The target is a phosphoesterase from [Eubacterium] infirmum, and the chain used here may be only one domain of it. Enzymes of this class cleave phosphate ester bonds. The site combines the exposed edge of a β-strand, greasy patches on strands and helices, and a scatter of charged residues around them. The binder is a 70-residue minibinder whose first helix and third strand make most of the contacts.

Target sequence: MKILVISDTHGDIKRAVNLVNSIKAIELIIHCGDNKRDAEKLSERFPDIEVIAVNGNCDMHMGVDFTIVDTEAGDIFVTHGHDYGVGYALDGIVEEAKNYDCRAICFGHTHKPLCMVLGDVVIVNPGSLSEPRGGSKPSCAVITTEGDKLFANIVLYSTVCGVKEERRKSGNLRNMLNYSDGF

Starting binder sequence: MKLVDYFKEGGFEVFVVEAEVTKKEAVKLAQRISDVWLEDYNKYRIEITELKPNKYRLSIFAGYDVDALN

Structure prediction before any mutation:
């Protein structure tokens, strides 16, 4: 099963449409909010693909909003994250995923991508296709399930749909990892 | 943190670091790595493994081809 995860499209679905047309075999789209209406537009555009969405902080919705998506590899806890304080700590959404026995978490709000595996839990923020922050680039995530296995990766929009440019490796990551002694 | 291994696997360059940190600190370290990662790569994930109390391994899978999407 292949799942496209996006978030924080803020009224502009052009890049999301391009991703769906370019990535083969998407069976599900998860939209982590801001705006839930953007997910509704995607569902209308692609009626053969299931689209699941939650409300974000910029949506006109009151109360905490989340949903649980069932997969063959376990359940996915989906929230925008604004009610859980994801801007400074992930403890709240991790505890909720544990309370609901979820294998994965999809969230948004920060407009910065994150993909990590902590113990058995996969934790994903796709970033934003429309309004990336913190020096990040337009991005999404792809979740793949194979039996009881669930994998996720951050993917830049430009890699799939943009003009491919030759990139010079800076070596900054290797240098950071070799010389960093603390946080 | 200390880089303890490097190899290539399945279209990724894999960087393995170990740090004597709490679980909470290991998560924040992964977030910091994610903030600087995109300068060199288009595709990534970070796997956090507890080796023992207050010692964690971060396995950083970094690539820039998305062949599995096609």
């Amino acid at each position: 099963m292949k799942i496209l995860v996006i978030s924080d499209t803020h009224g502009d679905i052009k890049r999301a449409v391009n991703l769906v047309n370019s990535i083969k075999a998407i069976e599900l789209i998860i939209h982590c909010g801001d705006n839930k209406r953007d997910a509704e537009k995607l569902s209308e555009r692609f009626p053969d693909i299931e689209v699941i969405a939650v409300n974000g902080n910029c949506d006109m919705h009151m109360g905490v909003d989340f949903t649980i998506v069932d997969t063959e590899a376990g359940d996915i806890f989906v929230t925008h994250g604004h009610d859980y304080g994801v801007g400074y700590a992930l403890d709240g959404i991790v505890e909720e995923a544990k309370n609901y026995d979820c294998r994965a978490i999809c969230f948004g709000h920060t407009h910065k991508p994150l993909c990590m595996v902590l113990g058995d839990v996969v934790i994903v923020n796709p970033g934003s296709l429309s309004e990336p922050r913190g020096g990040s680039k337009p991005s999404c995530a792809v979740i793949t399930t194979e039996g009881d296995k669930l994998f996720a990766n951050i993917v830049l929009y430009s890699t799939v749909c943009g003009v491919k440019e030759e990139r010079r490796k800076s070596g900054n990551l290797r240098n950071m990892l070799n010389y960093s002694d603390g946080f | 943190m200390k880089l303890v291994d490097y190899f290539k696997e399945g279209g990724f360059e894999v960087f393995v670091v170990e740090a004597e940190v709490t679980k909470k600190e290991a998560v924040k370290l992964a977030q910091r790595i994610s903030d600087v990662w995109l300068e060199d790569y288009n595709k990534y994930r970070i796997e956090i493994t507890e080796l023992k109390p207050n010692k964690y391994r971060l396995s950083i899978f970094a690539g820039y081809d998305v062949d599995a999407l096609n």

On the target, Cys115, Val117, Ile154 and Leu156 offer backbone for strand pairing, while Leu114, Met116 and Leu118 form a nonpolar surface. Leu173, Met176 and Leu177 add a second greasy patch on a helix, and Lys112 and Asp91 supply opposite charges. In the starting design, the binder's third strand pairs with the target's strand edges, its helix lies over the nonpolar surface, and binder Lys24 and Asp35 form salt bridges with target Asp91 and Lys112. All of these structures, and every verdict on whether a change helped or hurt binding, were computed, and no experiment has checked them.

The first variant was L3M, on the binder's first strand. Leu3 made only slight contact with target Arg174, Leu177 and Asn178. Against the starting design, the mutation was predicted to be neutral, so the start remained the best design so far. Met3 grazed the same three residues, as might be expected when one flexible nonpolar side chain replaces another at the rim.

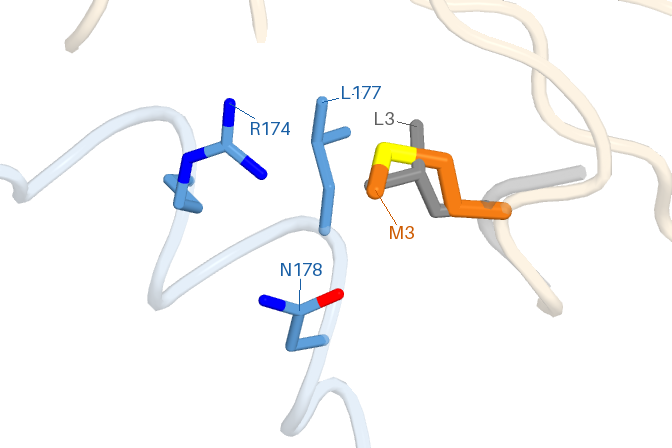
L3M in close-up, with the old side chain in gray, the new one in orange and target residues Arg174, Leu177 and Asn178 in blue. Each close-up shows one of several predicted models, with close polar atoms joined by dashes; only those that persist from model to model count as bonds in the text.

Next came R32F, on the binder's helix. The Arg32 side chain hydrogen-bonded to the backbone of target Phe183 and also packed against that residue. Predicted affinity was essentially unchanged, and the starting design was kept. Phe32 still packed against Phe183 but had no hydrogen bond to offer; contact between the two aromatic rings may have made up for the loss.

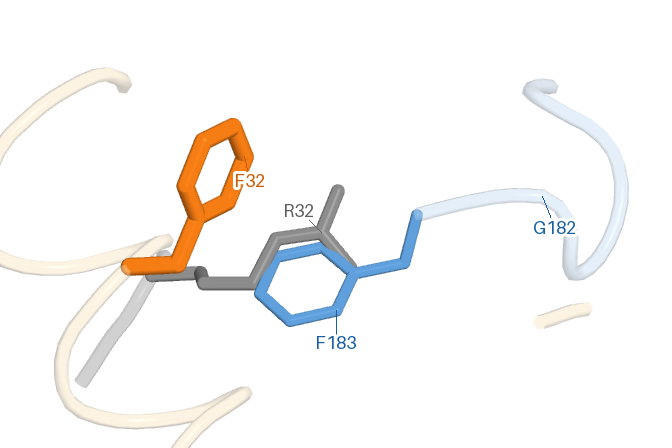
R32F beside target residues Gly182 and Phe183.

N42A changed the binder's third strand. Asn42 paired through its backbone with target Leu156, while its side chain hydrogen-bonded to Thr159 and Arg167 and packed on Thr159. The variant outperformed the starting design in silico and became the best design so far. Ala42 kept the backbone pairing and the packing on Thr159. Elsewhere, binder Phe12 now packed on target Asn153, Glu13 hydrogen-bonded to Ser170, and Asp40 formed a salt bridge with Lys137. A small nonpolar side chain probably costs less to bury here than a polar amide.

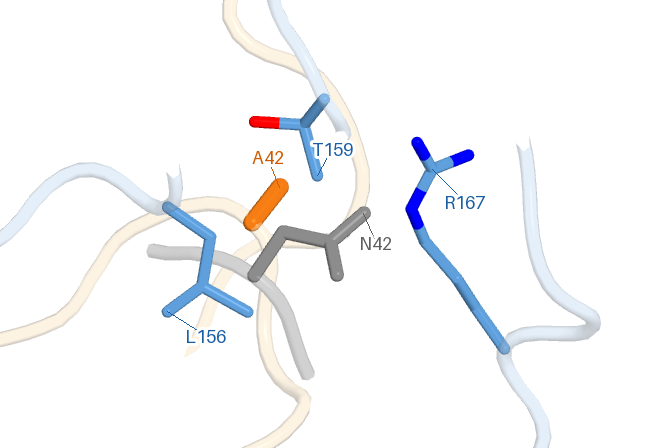
N42A with target residues Leu156, Thr159 and Arg167.

The neighboring residue was changed in K43M. Lys43 only brushed target Ile154 and Val155. Predicted affinity increased again, and this variant was carried forward. Met43 packed against Asn153 and Val155, so the likely gain is nonpolar contact where the charged lysine had made little use of the surface.

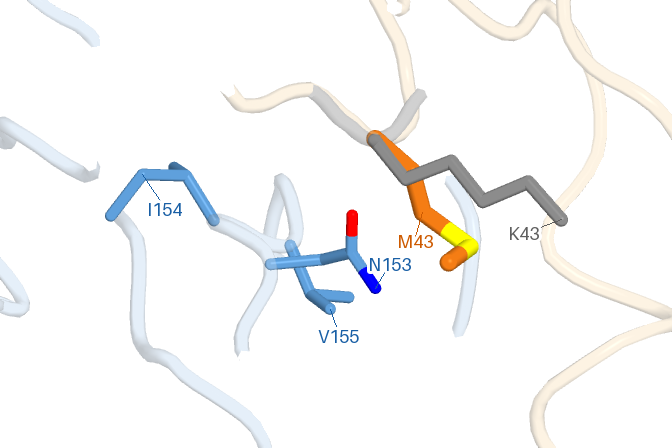
K43M with target residues Asn153, Ile154 and Val155.

S34Y returned to the helix, where the Ser34 side chain hydrogen-bonded to the backbone of target Pro113. This variant underperformed the best design so far in silico and was set aside. Tyr34 gained packing on Leu114 and Cys115 and a hydrogen bond to the backbone of Cys115, but binder Val27 lost its packing on target Leu118. The larger side chain may have disturbed the helix's fit, at a cost its own new contacts did not cover.

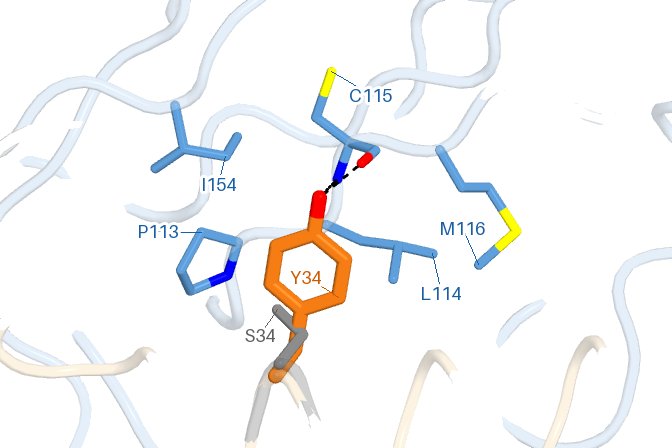
S34Y with target residues Pro113, Leu114, Cys115, Met116 and Ile154.

In F15M, the mutation fell on the second strand, where Phe15 packed on target Ser170, Leu173, Arg174 and Leu177. It was predicted to be neutral, and the best design so far stood. Met15 held on to Leu173 and Arg174, and binder Ile60 picked up contact with Leu173. In exchange, Phe12 lost Asn153, Glu13 lost its hydrogen bond to Ser170, and Val17 lost Leu177. Methionine is nonpolar too, which may be why the patch tolerated the swap.

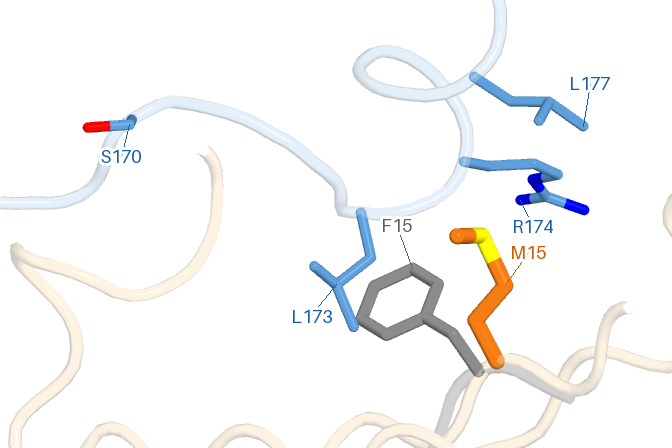
F15M with target residues Ser170, Leu173, Arg174 and Leu177.

L69N tested the binder's C-terminal loop. Leu69 hydrogen-bonded through its backbone to target Lys2 and packed its side chain on Val142 and Val155. The prediction showed no meaningful difference, and Leu69 was retained. Asn69 instead used its side chain to hydrogen-bond to the backbone of Ser22 and Lys24, and it packed on Ile23 and Lys24. Binder Tyr64 lost a hydrogen bond to the backbone of Ser170, and Val66 lost packing on Val160. New polar contacts appear to have offset the nonpolar ones given up.

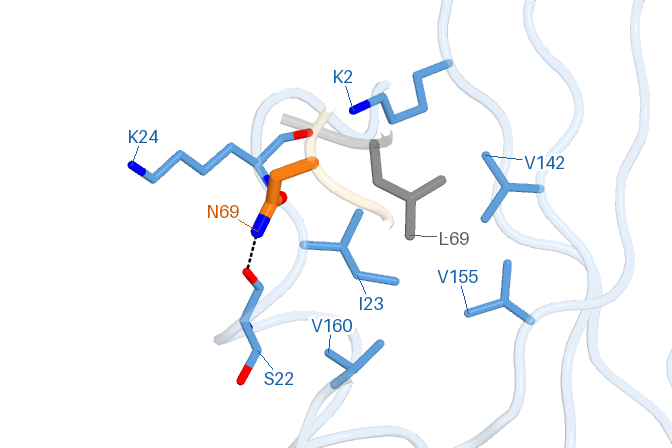
L69N with target residues Lys2, Ser22, Ile23, Lys24, Val142, Val155 and Val160.

With Y64K, a loop tyrosine gave way to lysine. Tyr64 packed on target Arg167, Arg168 and Lys169, and its side chain hydrogen-bonded to the backbone of Arg168 and Ser170. The mutation was predicted to be beneficial, and the variant became the best design so far. Yet Lys64 kept no lasting contact with the target, and binder Glu13 lost packing on Ser170 while Asp40 lost a salt bridge with Arg168. The contacts do not explain this gain, least of all for a positive charge placed near basic target residues.

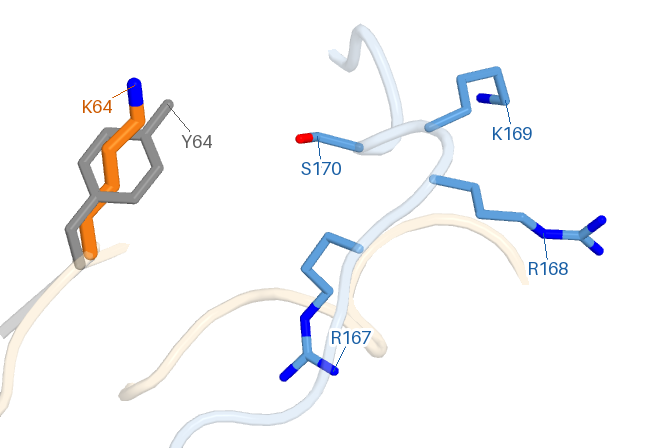
Y64K with target residues Arg167, Arg168, Lys169 and Ser170.

A30K put a long, charged side chain on the helix in place of Ala30, which lightly touched target Leu114 and Met116. Predicted affinity decreased sharply, and the mutation was dropped. The modelling no longer settled on a trustworthy placement of the binder, so the new contacts cannot be read. Lysine's bulk and charge are both poor matches for a tight nonpolar spot, and either could be responsible.

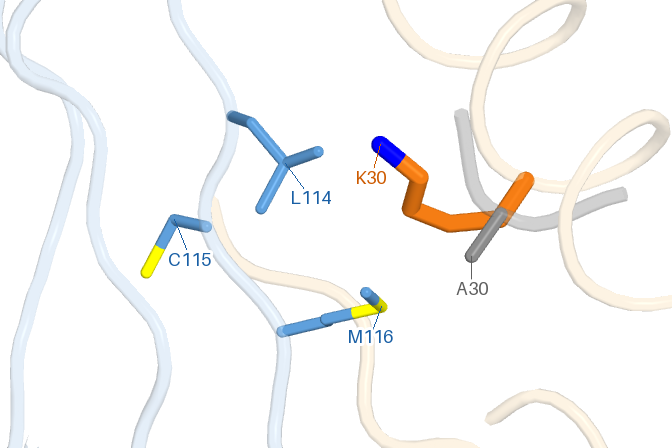
A30K with target residues Leu114, Cys115 and Met116.

E47V concerned the third strand, where Glu47 packed against target Val117. The variant was predicted to bind less well than the best design so far, which stayed in place. Val47 also packed on Val117, while Val27 on the helix lost its contact with Leu118. Matching valine with valine looks favorable on paper, and the contacts give no clear reason why it scored below glutamate.

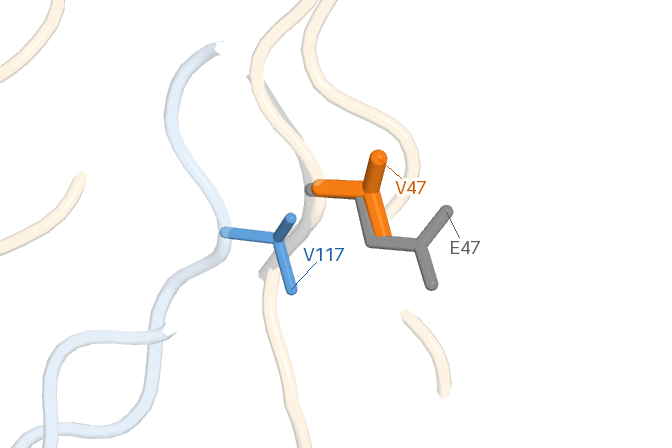
E47V with target residue Val117.

V27D replaced a helix residue that packed on target Met116 and Leu118. It was predicted to be strongly deleterious, and Val27 was kept. Asp27 gave up that nonpolar packing and sat close to target Asp91, which carries the same negative charge. Losing greasy contact and adding repulsion both plausibly contributed.

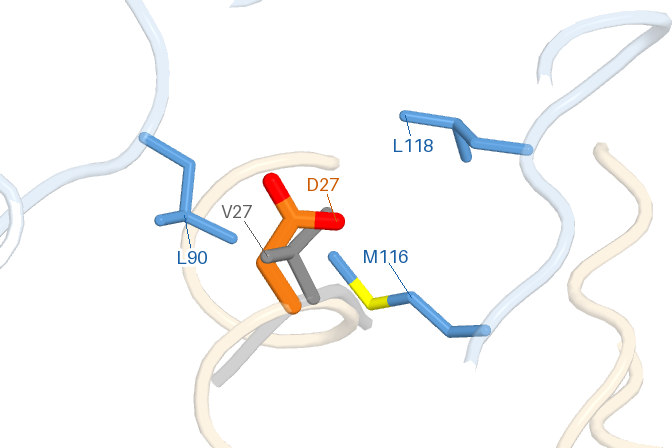
V27D with target residues Leu90, Met116 and Leu118.

E39F lay in the loop leading into the third strand, where Glu39 made slight contact with target Gly135, Lys137 and Leu156. This variant came out ahead in silico and was carried forward. Phe39 grazed the same three residues, and the only contact gained was elsewhere, a hydrogen bond from the binder's Lys28 side chain to the backbone of Tyr88. That is too little to account for the improvement with any confidence.

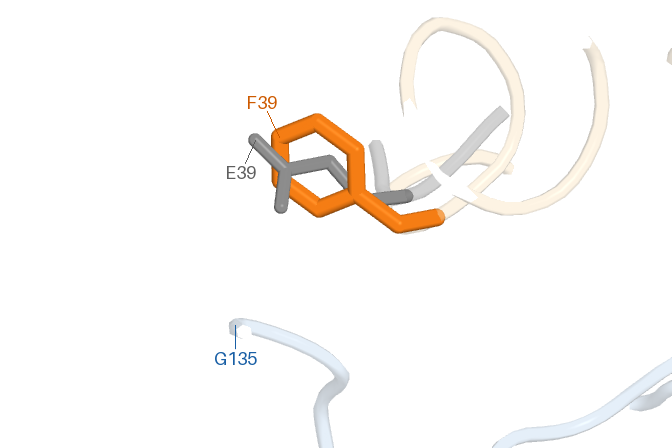
E39F with target residue Gly135.

D35Q removed the negative charge that formed a salt bridge with target Lys112. Predicted affinity dropped steeply, and Asp35 stayed. Gln35 still packed on Lys112, and binder Leu3 gained packing on Arg174. However, Val27 lost Leu118, Ser34 lost its hydrogen bond to the backbone of Pro113, and Met43 lost Val155. Glutamine is close to aspartate in polarity but has no charge, so the lost salt bridge is the likeliest cause.

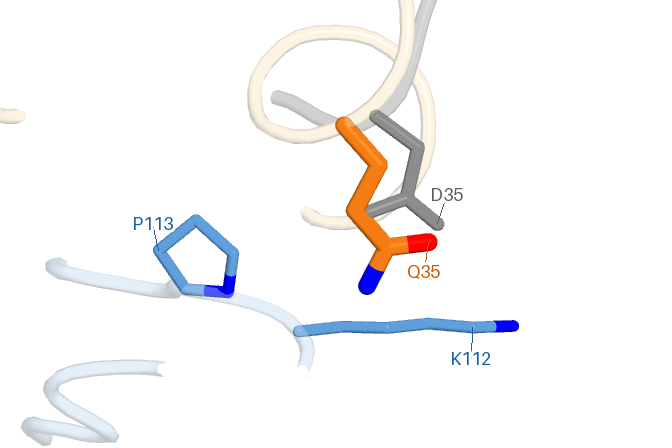
D35Q with target residues Lys112 and Pro113.

A42D revisited the third strand. Ala42 paired through its backbone with target Leu156 and packed on Thr159. The mutation was predicted to be severely damaging, and alanine was kept. This happened even though Asp42 preserved the pairing, hydrogen-bonded to Thr159 and formed a salt bridge with Arg167. Glu13, Tyr41 and Tyr44 also gained contacts, while Leu69 lost Ile23. Burying a charge probably cost more than the new polar contacts returned.

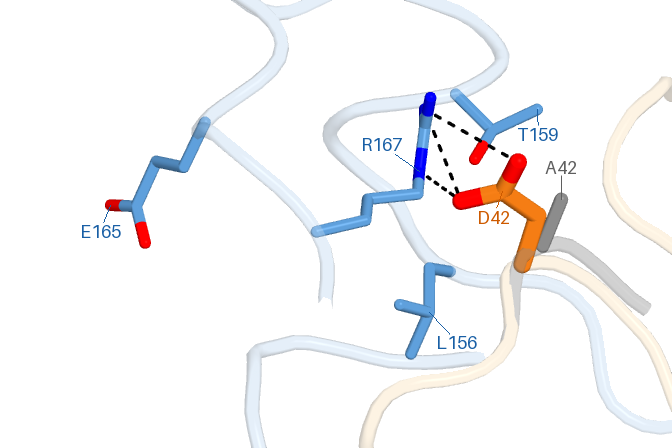
A42D with target residues Leu156, Thr159, Glu165 and Arg167.

R32K took up the helix position next to target Phe183 once more; Arg32 was now packing on that residue without the earlier hydrogen bond. The variant performed on a par with the best design so far, which was left unchanged. Lys32 made no lasting contact, though Leu3 gained packing on Arg174. The contact with Phe183 therefore seems to contribute little.

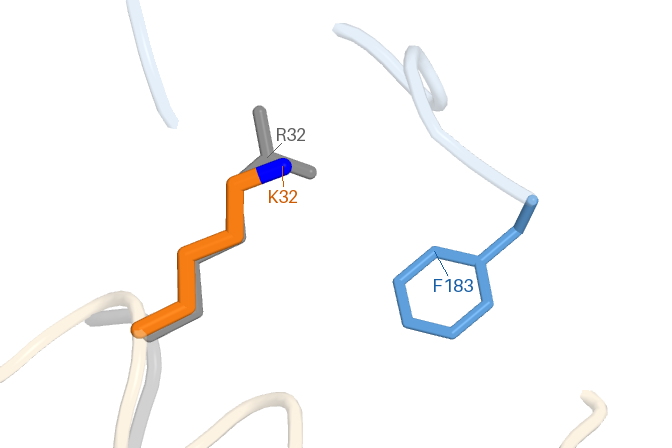
R32K with target residue Phe183.

I46V trimmed a third-strand residue whose backbone paired with target Cys115 and Val117. Predicted affinity held steady, and Ile46 remained. Val46 kept both backbone pairings, although Ser34 lost its hydrogen bond to the backbone of Pro113. The two side chains are similar in size and greasiness, which fits the small effect.

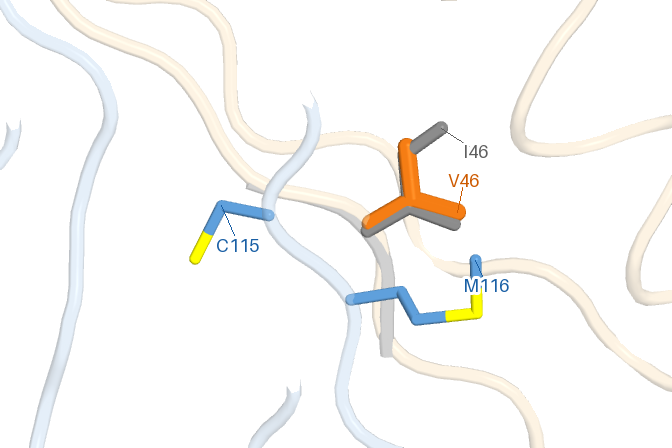
I46V with target residues Cys115 and Met116.

F39R returned to the loop, where Phe39 lightly touched target Gly135, Lys137 and Leu156. It was predicted to be neutral, and Phe39 was retained. The Arg39 side chain hydrogen-bonded to the backbone of Gly135 and packed on it, and Asp40 regained a salt bridge with Lys137. These added contacts brought no predicted advantage, for reasons the model does not make plain.

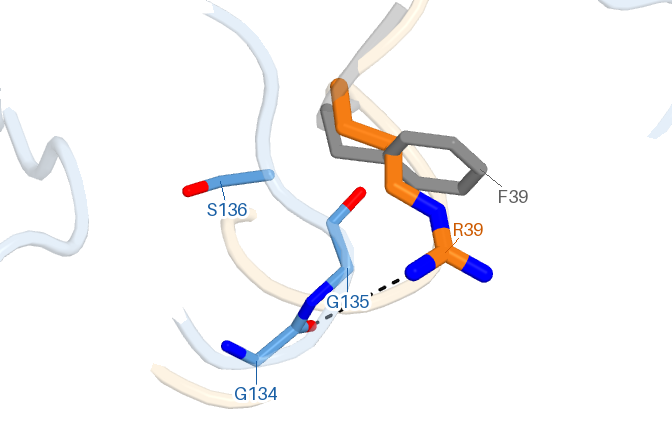
F39R with target residues Gly134, Gly135 and Ser136.

The best design overall therefore carries N42A+K43M+Y64K+E39F, and its predicted affinity is far above that of the starting design.

Final binder sequence: MKLVDYFKEGGFEVFVVEAEVTKKEAVKLAQRISDVWLFDYAMYRIEITELKPNKYRLSIFAGKDVDALN

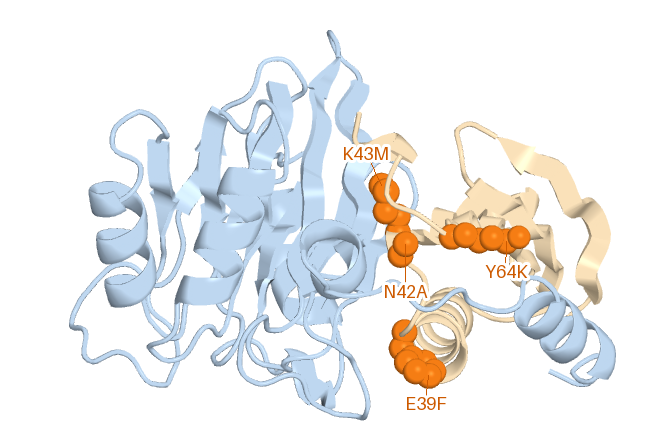
The whole final complex, with the target in pale blue, the binder in pale orange and the side chains that differ from the start as orange spheres.

Taken together, the predictions favor a binder that offers this target a nonpolar helix face, a pairing strand and a few well-placed charges. On the helix, position 27 needs a nonpolar side chain against Met116 and Leu118, and position 30 appears to need a small one. Position 35 needs a negative charge facing Lys112, since neutral glutamine was not enough. Position 34 favors small serine over bulky tyrosine.

On the third strand, position 42 favors small, nonpolar alanine over asparagine and, far more strongly, over aspartate. Position 43 favors methionine over lysine, and position 47 favors glutamate over valine. Position 46 accepts isoleucine or valine, provided the backbone pairing with Cys115 and Val117 is kept.

In the loops, phenylalanine or arginine is predicted to serve better than glutamate at position 39, and lysine better than tyrosine at position 64, though the contacts explain neither preference. Positions 3, 15, 32 and 69 tolerated the changes tried and look like places to adjust other properties.

What the predictions most clearly disfavor is charge placed against the nonpolar surface, as at positions 27 and 30, or buried at position 42. They also caution against counting contacts: A42D gained a salt bridge and was still predicted to be much worse, while Y64K lost nearly all its contacts and was predicted to be better.